# Minibinder substitutions against a Paenibacillaceae GCN5 N-acetyltransferase

The target was the N-acetyltransferase GCN5 from Paenibacillaceae.

Target sequence (possibly a single domain): MPTFHFHPMTKEQAAIICTWKYEGIYSLYSMDGDDESINEMLEEEFYYTVDDENELIGYICIGNSARVPGGYAAGIYEDEQAIDIGLGLRPDYTGQGKGVEFLAQVMDYIRKLNRGEKIQLVVAAFNERAIKVYERTGFVRGISFTSKIGGQDTEFVVMRYSPAFFKAK

Starting minibinder: MPSMDELIAQFEREMLDARDAYLRGESGLDYREFKRRMYRMLGEFMEEHPLSRRQLAEVIKIMADVLEYAKQQ

This is the structural model for those sequences.
Amino acid sequence: MPTFHFHPMTKEQAAIICTWKYEGIYSLYSMDGDDESINEMLEEEFYYTVDDENELIGYICIGNSARVPGGYAAGIYEDEQAIDIGLGLRPDYTGQGKGVEFLAQVMDYIRKLNRGEKIQLVVAAFNERAIKVYERTGFVRGISFTSKIGGQDTEFVVMRYSPAFFKAK
Amino acid sequence: MPSMDELIAQFEREMLDARDAYLRGESGLDYREFKRRMYRMLGEFMEEHPLSRRQLAEVIKIMADVLEYAKQQ
């Protein structure tokens, strides 16, 4: 079972992550690779993730960079005790059954940061694979809402994790 | 056509006016309802206007300051 290691973002890792390209409908998740994208990753709370062989496998972000504009009007960000997260796996790792283990270790790492126990994220509604990963890890589906991303309306669903929900499993 | 700086200034004025009405008891809202309205105003502004990351941070801070002041009263 692989162990993942989390580190504060660096310019070198941000530059690599910004080159990642996702195909088809998943191209929504690709970053632009410009200086602003790199600056965001350095100025906001981002972590890069490596495996035991020091291979870059993914990243997480916490806070405003994990939010989408339509979520504000939908009211999903009113609970200040909820930790907003975003995450991504390297493109060639997606679809290989690594998502559940990655997310589980992300959750453990966030818990070590002593930020609280309520975690939420948003996921594009078309991303059925990610939604299944979140559900298998103990996230529960909340409301759906629309947000403009790159000028295009995209449907998102909020997913929430709380120890009270997971405890009853 | 107003500049984005002018639109953000108008947004700030609208939030401050709403805060002042809330604090005077004129809105009929409790704090949770006031907070919800402020989040809705922000979300509508963000959906209507293309904001840079700096401008987005600015309008989020305007709302955060409004909510913090109102909460302390």

None of these binders was made or assayed, so all structures and binding effects are computed predictions.

## Contacts from the two binder helices

Round 1 introduced R40D, and predicted affinity fell steeply. Arg40, on binder helix 2, had hydrogen-bonded to the backbone of target Ala73, whereas the variant could not be placed reliably on the target. Aspartate is short and cannot donate that bond, and its negative charge probably suited this glutamate-rich site poorly.

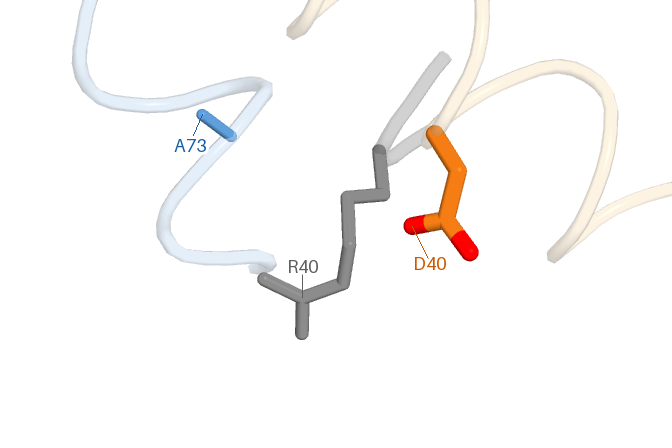
R40D beside target Ala73, with the old side chain gray, the new one orange and the target blue. In every panel, a dashed line is a polar contact in that particular model; a bond that most other predictions lack is treated as absent in the text.

With R53A in round 2, computed binding went down. Arg53, on binder helix 3, had formed salt bridges with target Glu36, Glu43 and Glu44 and rested against Glu40. Alanine offers neither the charge nor the reach, which may explain why no dependable binding mode emerged.

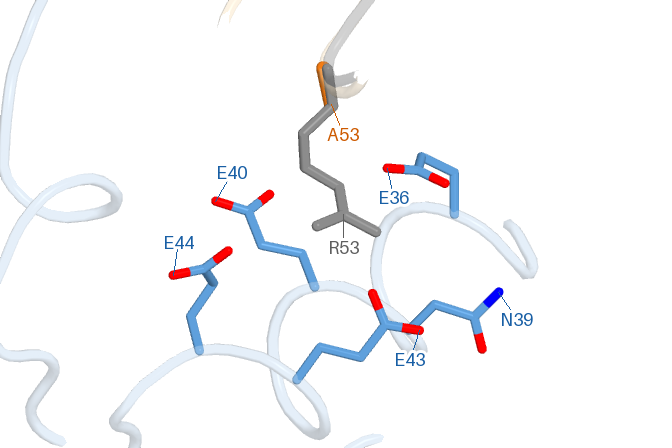
R53A overlaid on the parent's pose, near target Glu36, Glu40, Glu43 and Glu44.

In round 3, L42F came out far behind in the prediction. Binder Leu42 had lain against target Tyr72, but the variant's position was uncertain. Phenylalanine is also hydrophobic, so its larger, rigid ring may simply have fitted badly.

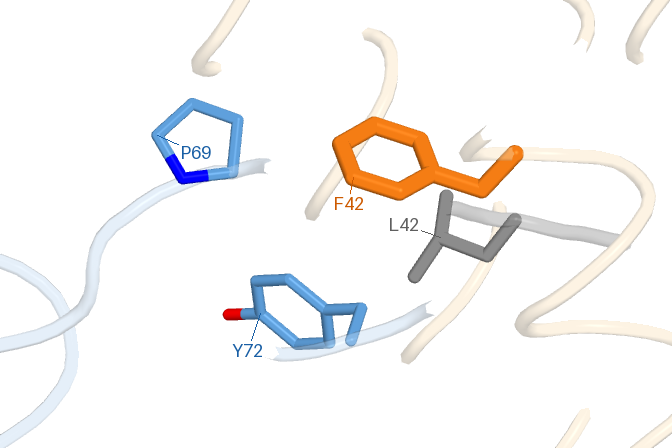
L42F with target Pro69 and Tyr72.

The predicted effect of E47F in round 4 was strongly negative. Binder Glu47 had hydrogen-bonded to the backbone of target Gly70. A bulky ring with no polar group plausibly mismatched that spot, and the complex was not modelled convincingly.

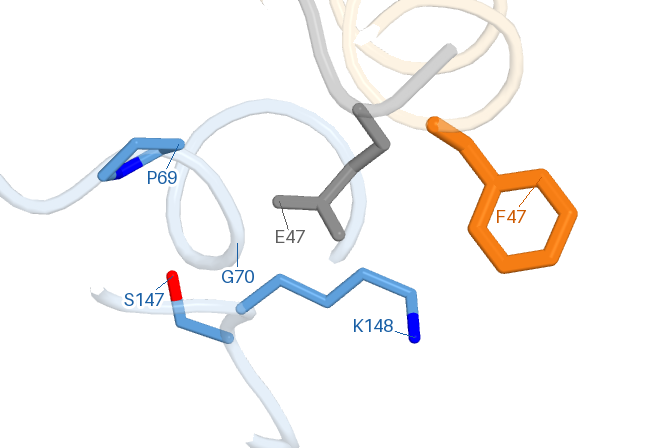
E47F with target Pro69, Gly70, Ser147 and Lys148.

## Around target Tyr72 and the Glu78 loop

Round 5 combined K35R, R36M and Y39F, making the binder much less likely to bind, by the model. In the parent, Lys35 had bonded to the backbone of target Glu78 and paired with Glu80, Arg36 had paired with Glu78, and Tyr39 had touched Tyr72, Tyr77 and Glu78. The variant lost a positive charge and a hydroxyl, but without a trustworthy structure no single substitution could be blamed.

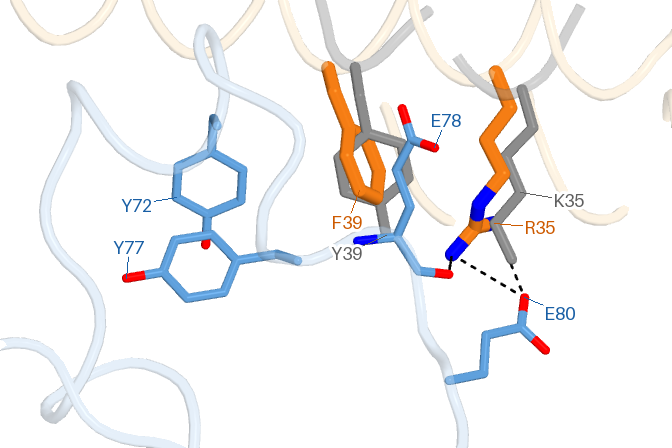
Y39F and K35R with target Tyr72, Tyr77, Glu78 and Glu80.

Round 6 introduced Y39H, and predicted affinity rose. Histidine kept tyrosine's contacts with target Tyr72, Tyr77 and Glu78. Elsewhere, binder Met63 reached Tyr72 and the Arg53 backbone bonded to target Glu36, while Lys35 stopped packing against Glu80 and Glu47 lost its bond to Gly70. The smaller ring may have let the helices settle differently. This variant became the parent.

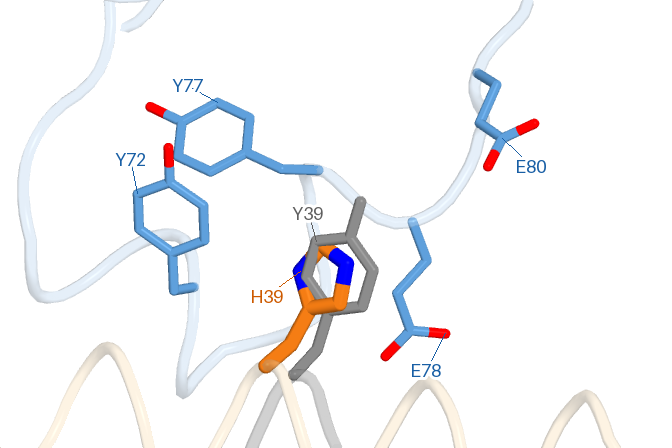
Y39H with target Tyr72, Tyr77, Glu78 and Glu80.

For R36Q, E47F and K71A together in round 7, computed binding went down sharply, leaving no credible complex. Binder Arg36 and Lys71 had formed salt bridges with target Glu78 and Glu80, respectively. Glu47 had touched Pro69 and hydrogen-bonded to Ser147 and the Lys148 backbone. E47F had already fared badly alone, so the cost of removing the two positive charges remained unknown.

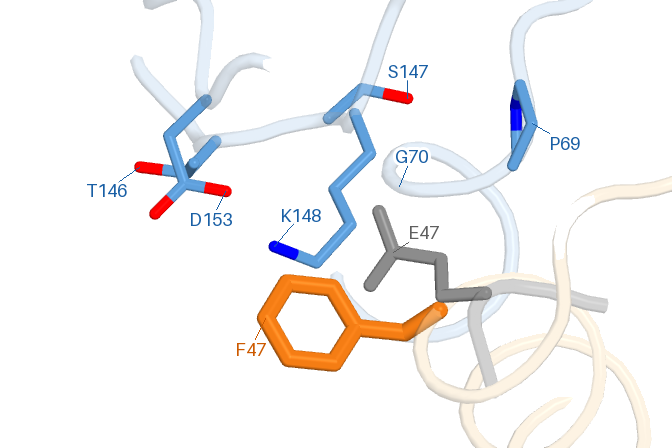
E47F with target Pro69, Gly70, Ser147 and Lys148.

## Hydrophobic and charged contacts across the interface

Round 8 brought L42K, R53Y and R54V, with a large negative predicted effect. The parent's Leu42 had contacted target Tyr72, Arg53 had paired with Glu43 and Glu44, and Arg54 had only grazed Glu36. The variant had no well-defined placement. Adding charge at a hydrophobic contact and removing it beside the glutamates could both have contributed.

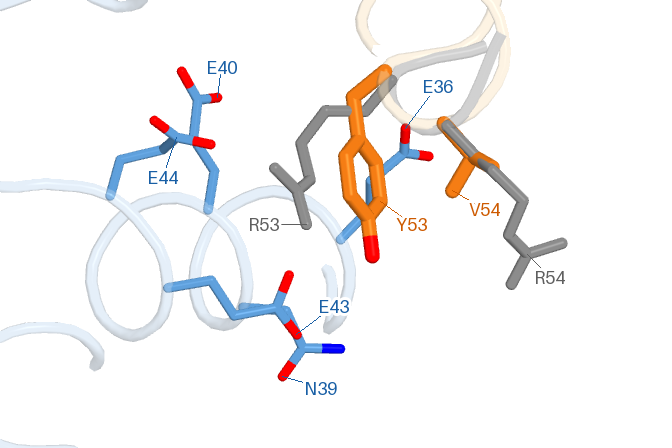
R53Y and R54V overlaid on the parent's pose, near target Glu36, Glu40, Glu43 and Glu44.

Predicted affinity also fell heavily in round 9, with K35Y, H39R and R40L. Binder Lys35 had bonded to the target Glu78 backbone, and His39 had nestled against Tyr72, Tyr77 and Glu78, while Arg40 by then only brushed Tyr72 and Ala73. Losing the lysine amine or the compact ring may have mattered, but the unresolved complex left this open.

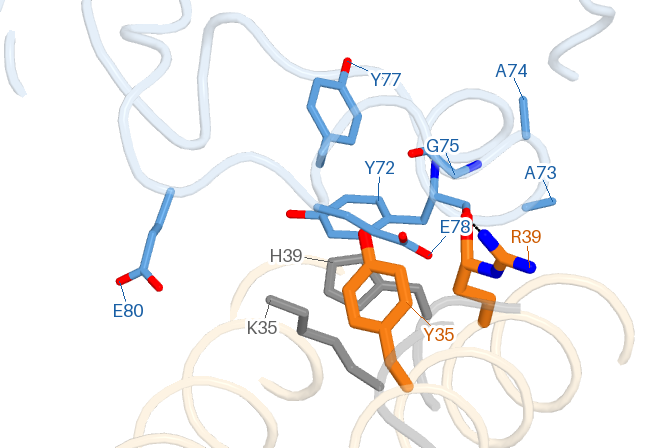
H39R and K35Y with target Tyr72, Tyr77, Glu78 and Glu80.

In round 10, R36H came out ahead in the prediction and was carried forward. Binder Arg36 had formed a salt bridge with target Glu78; histidine made a hydrogen bond instead and still packed against that residue. A shorter, less flexible side chain may have held the contact more economically than a charged one.

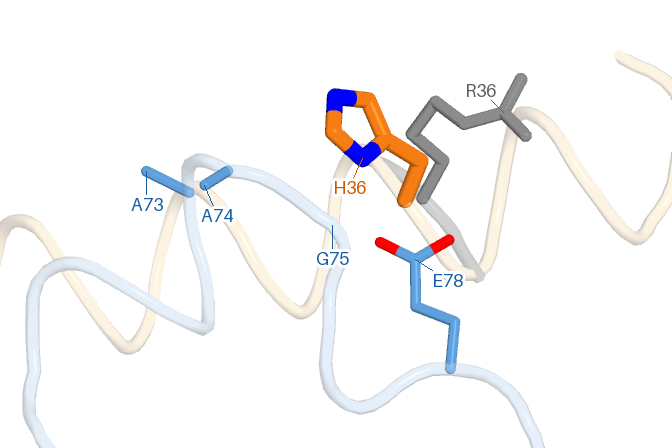
R36H with target Ala73, Ala74, Gly75 and Glu78.

## Helix 2 and its neighboring contacts

The combination of H36K, G43F and E47L in round 11 was far less likely to bind, by the model. It replaced the histidine bonded to target Glu78 and the glutamate bonded to Ser147 and Lys148. It also put a large ring at binder Gly43, which had lain just within reach of target Pro69 and Tyr72. Crowding or lost hydrogen bonds were possible causes, though no reliable structure distinguished them.

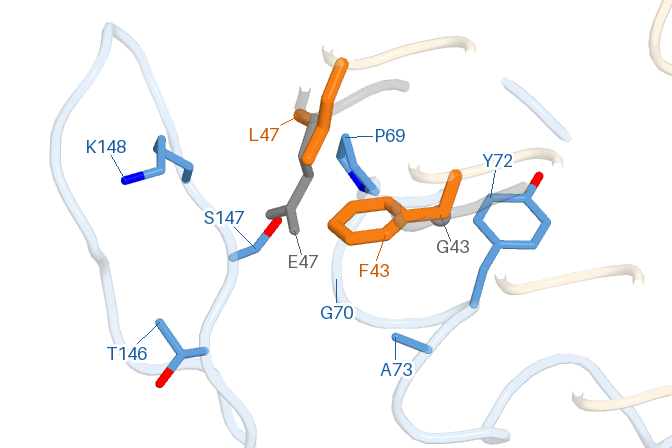
E47L and G43F with target Pro69, Tyr72, Ser147 and Lys148.

Round 12 introduced the conservative substitutions K35R, I60V and K71R, and computed binding went down substantially. Binder Arg35 kept the bond to the target Glu78 backbone and the salt bridge with Glu80, but no longer packed against Glu78. Val60 touched Tyr72 more firmly than isoleucine had. Arg71 lost lysine's salt bridge with Glu80, and binder Glu47 lost its bond to the Lys148 backbone. Preserving charge had not preserved geometry, although these shifts did not clearly explain so large a drop.

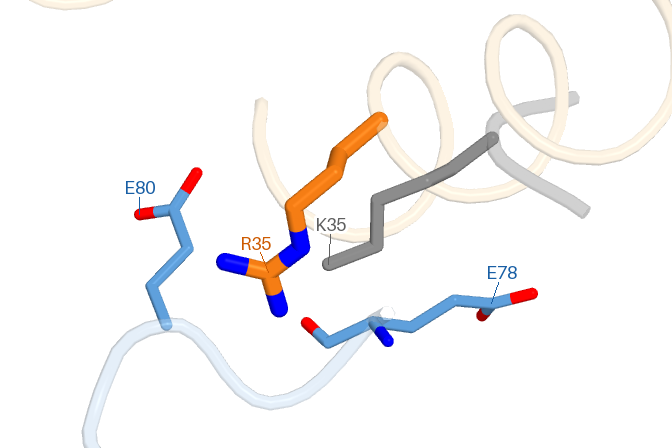
K35R with target Glu78 and Glu80.

With L42E in round 13, predicted affinity fell markedly. A carboxylate replaced the leucine resting on target Tyr72, and the binder found no convincing position. Together with L42F, this suggested that the site needed both leucine's nonpolar character and its shape.

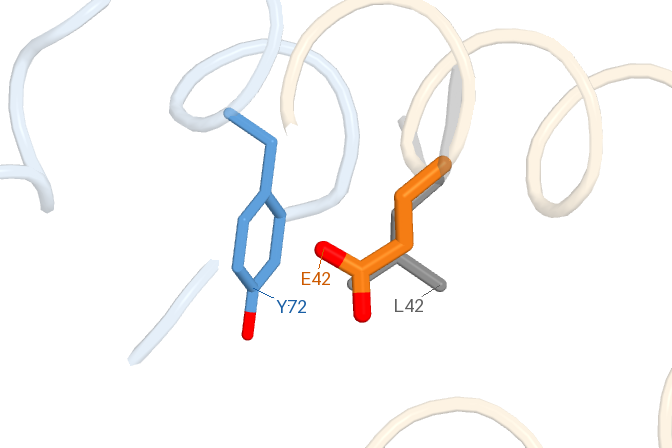
L42E overlaid on the parent's pose, beside target Tyr72.

The predicted effect of E47Q in round 14 was positive, and it was retained. Binder Glu47 had touched target Pro69 and bonded to Ser147 and the Lys148 backbone, whereas glutamine packed against Pro69 and Gly70 without those bonds. The contacts alone did not explain the gain. Removing a negative charge while keeping a similarly sized polar group may have helped, which would also fit the poor showing of phenylalanine.

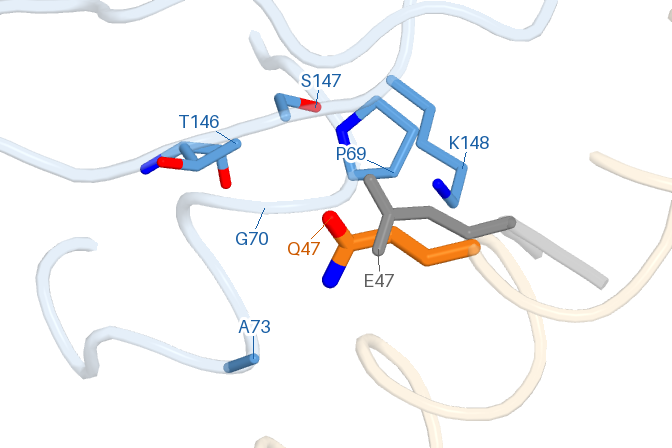
E47Q with target Pro69, Gly70, Ser147 and Lys148.

## Helix 3 and the target's acidic patch

Round 15 combined L56K, A57K and Q72E, and computed binding went up. None of these binder positions had made a persistent target contact. Afterward, Lys57 formed salt bridges with target Glu43 and Glu44, while Lys56 and Glu72 still made no lasting contact. The new pairing was the likeliest explanation, but it was never tried alone. All three substitutions were kept.

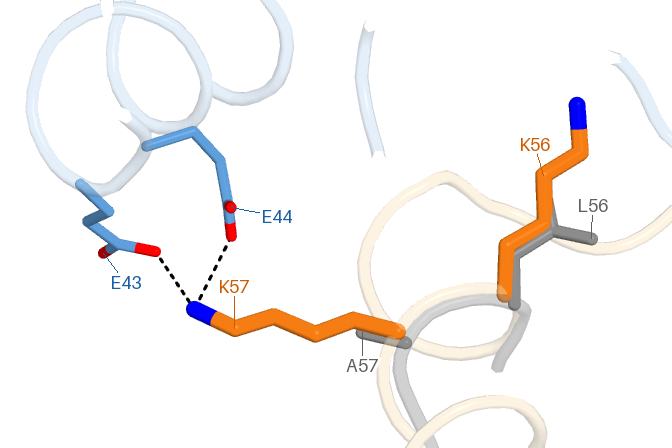
A57K and L56K near target Glu43 and Glu44.

## The resulting interface

The best design carried R36H, Y39H, E47Q, L56K, A57K and Q72E. It came out far ahead of the start in the prediction, with a confidently modelled interface.

Final sequence: MPSMDELIAQFEREMLDARDAYLRGESGLDYREFKHRMHRMLGEFMQEHPLSRRQKKEVIKIMADVLEYAKEQ

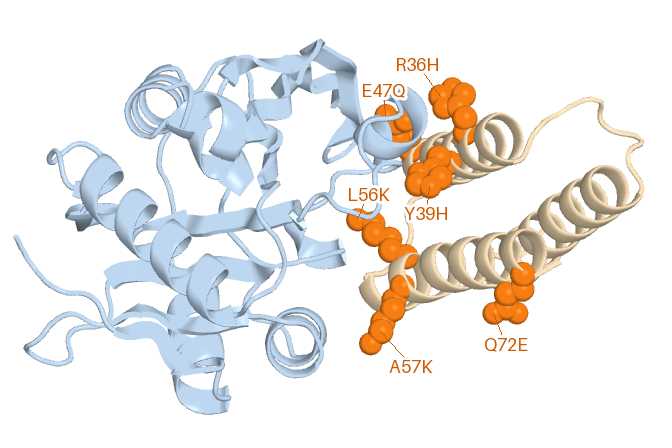
The final complex, with the target pale blue, the binder pale orange and substituted side chains as orange spheres.

The predictions favored positive side chains facing the target's glutamates. Binder Arg53 ended up pairing with Glu40 and bonding to Glu36 and Ser37, Lys57 paired with Glu43 and Glu44, and Lys71 with Glu80. At target Glu78 they favored Lys35 for the backbone bond and compact histidines at binder positions 36 and 39, the latter also meeting Tyr72 and Tyr77.

Flexible hydrophobic residues suited the middle of the interface, with binder Leu42 and Met63 on target Tyr72 and Met46 on Pro69. Binder Arg40 lay against Ala73. Position 47 did best with neutral, polar glutamine, which in the final model touched Pro69 and bonded to the Lys148 backbone.

The predictions argued against acidic residues at binder positions 40 and 42, phenylalanine at 42 or 47, and shortening Arg53 to alanine. Bulk at Gly43 and arginine at 35 or 71 also warranted caution, though these appeared only in combinations.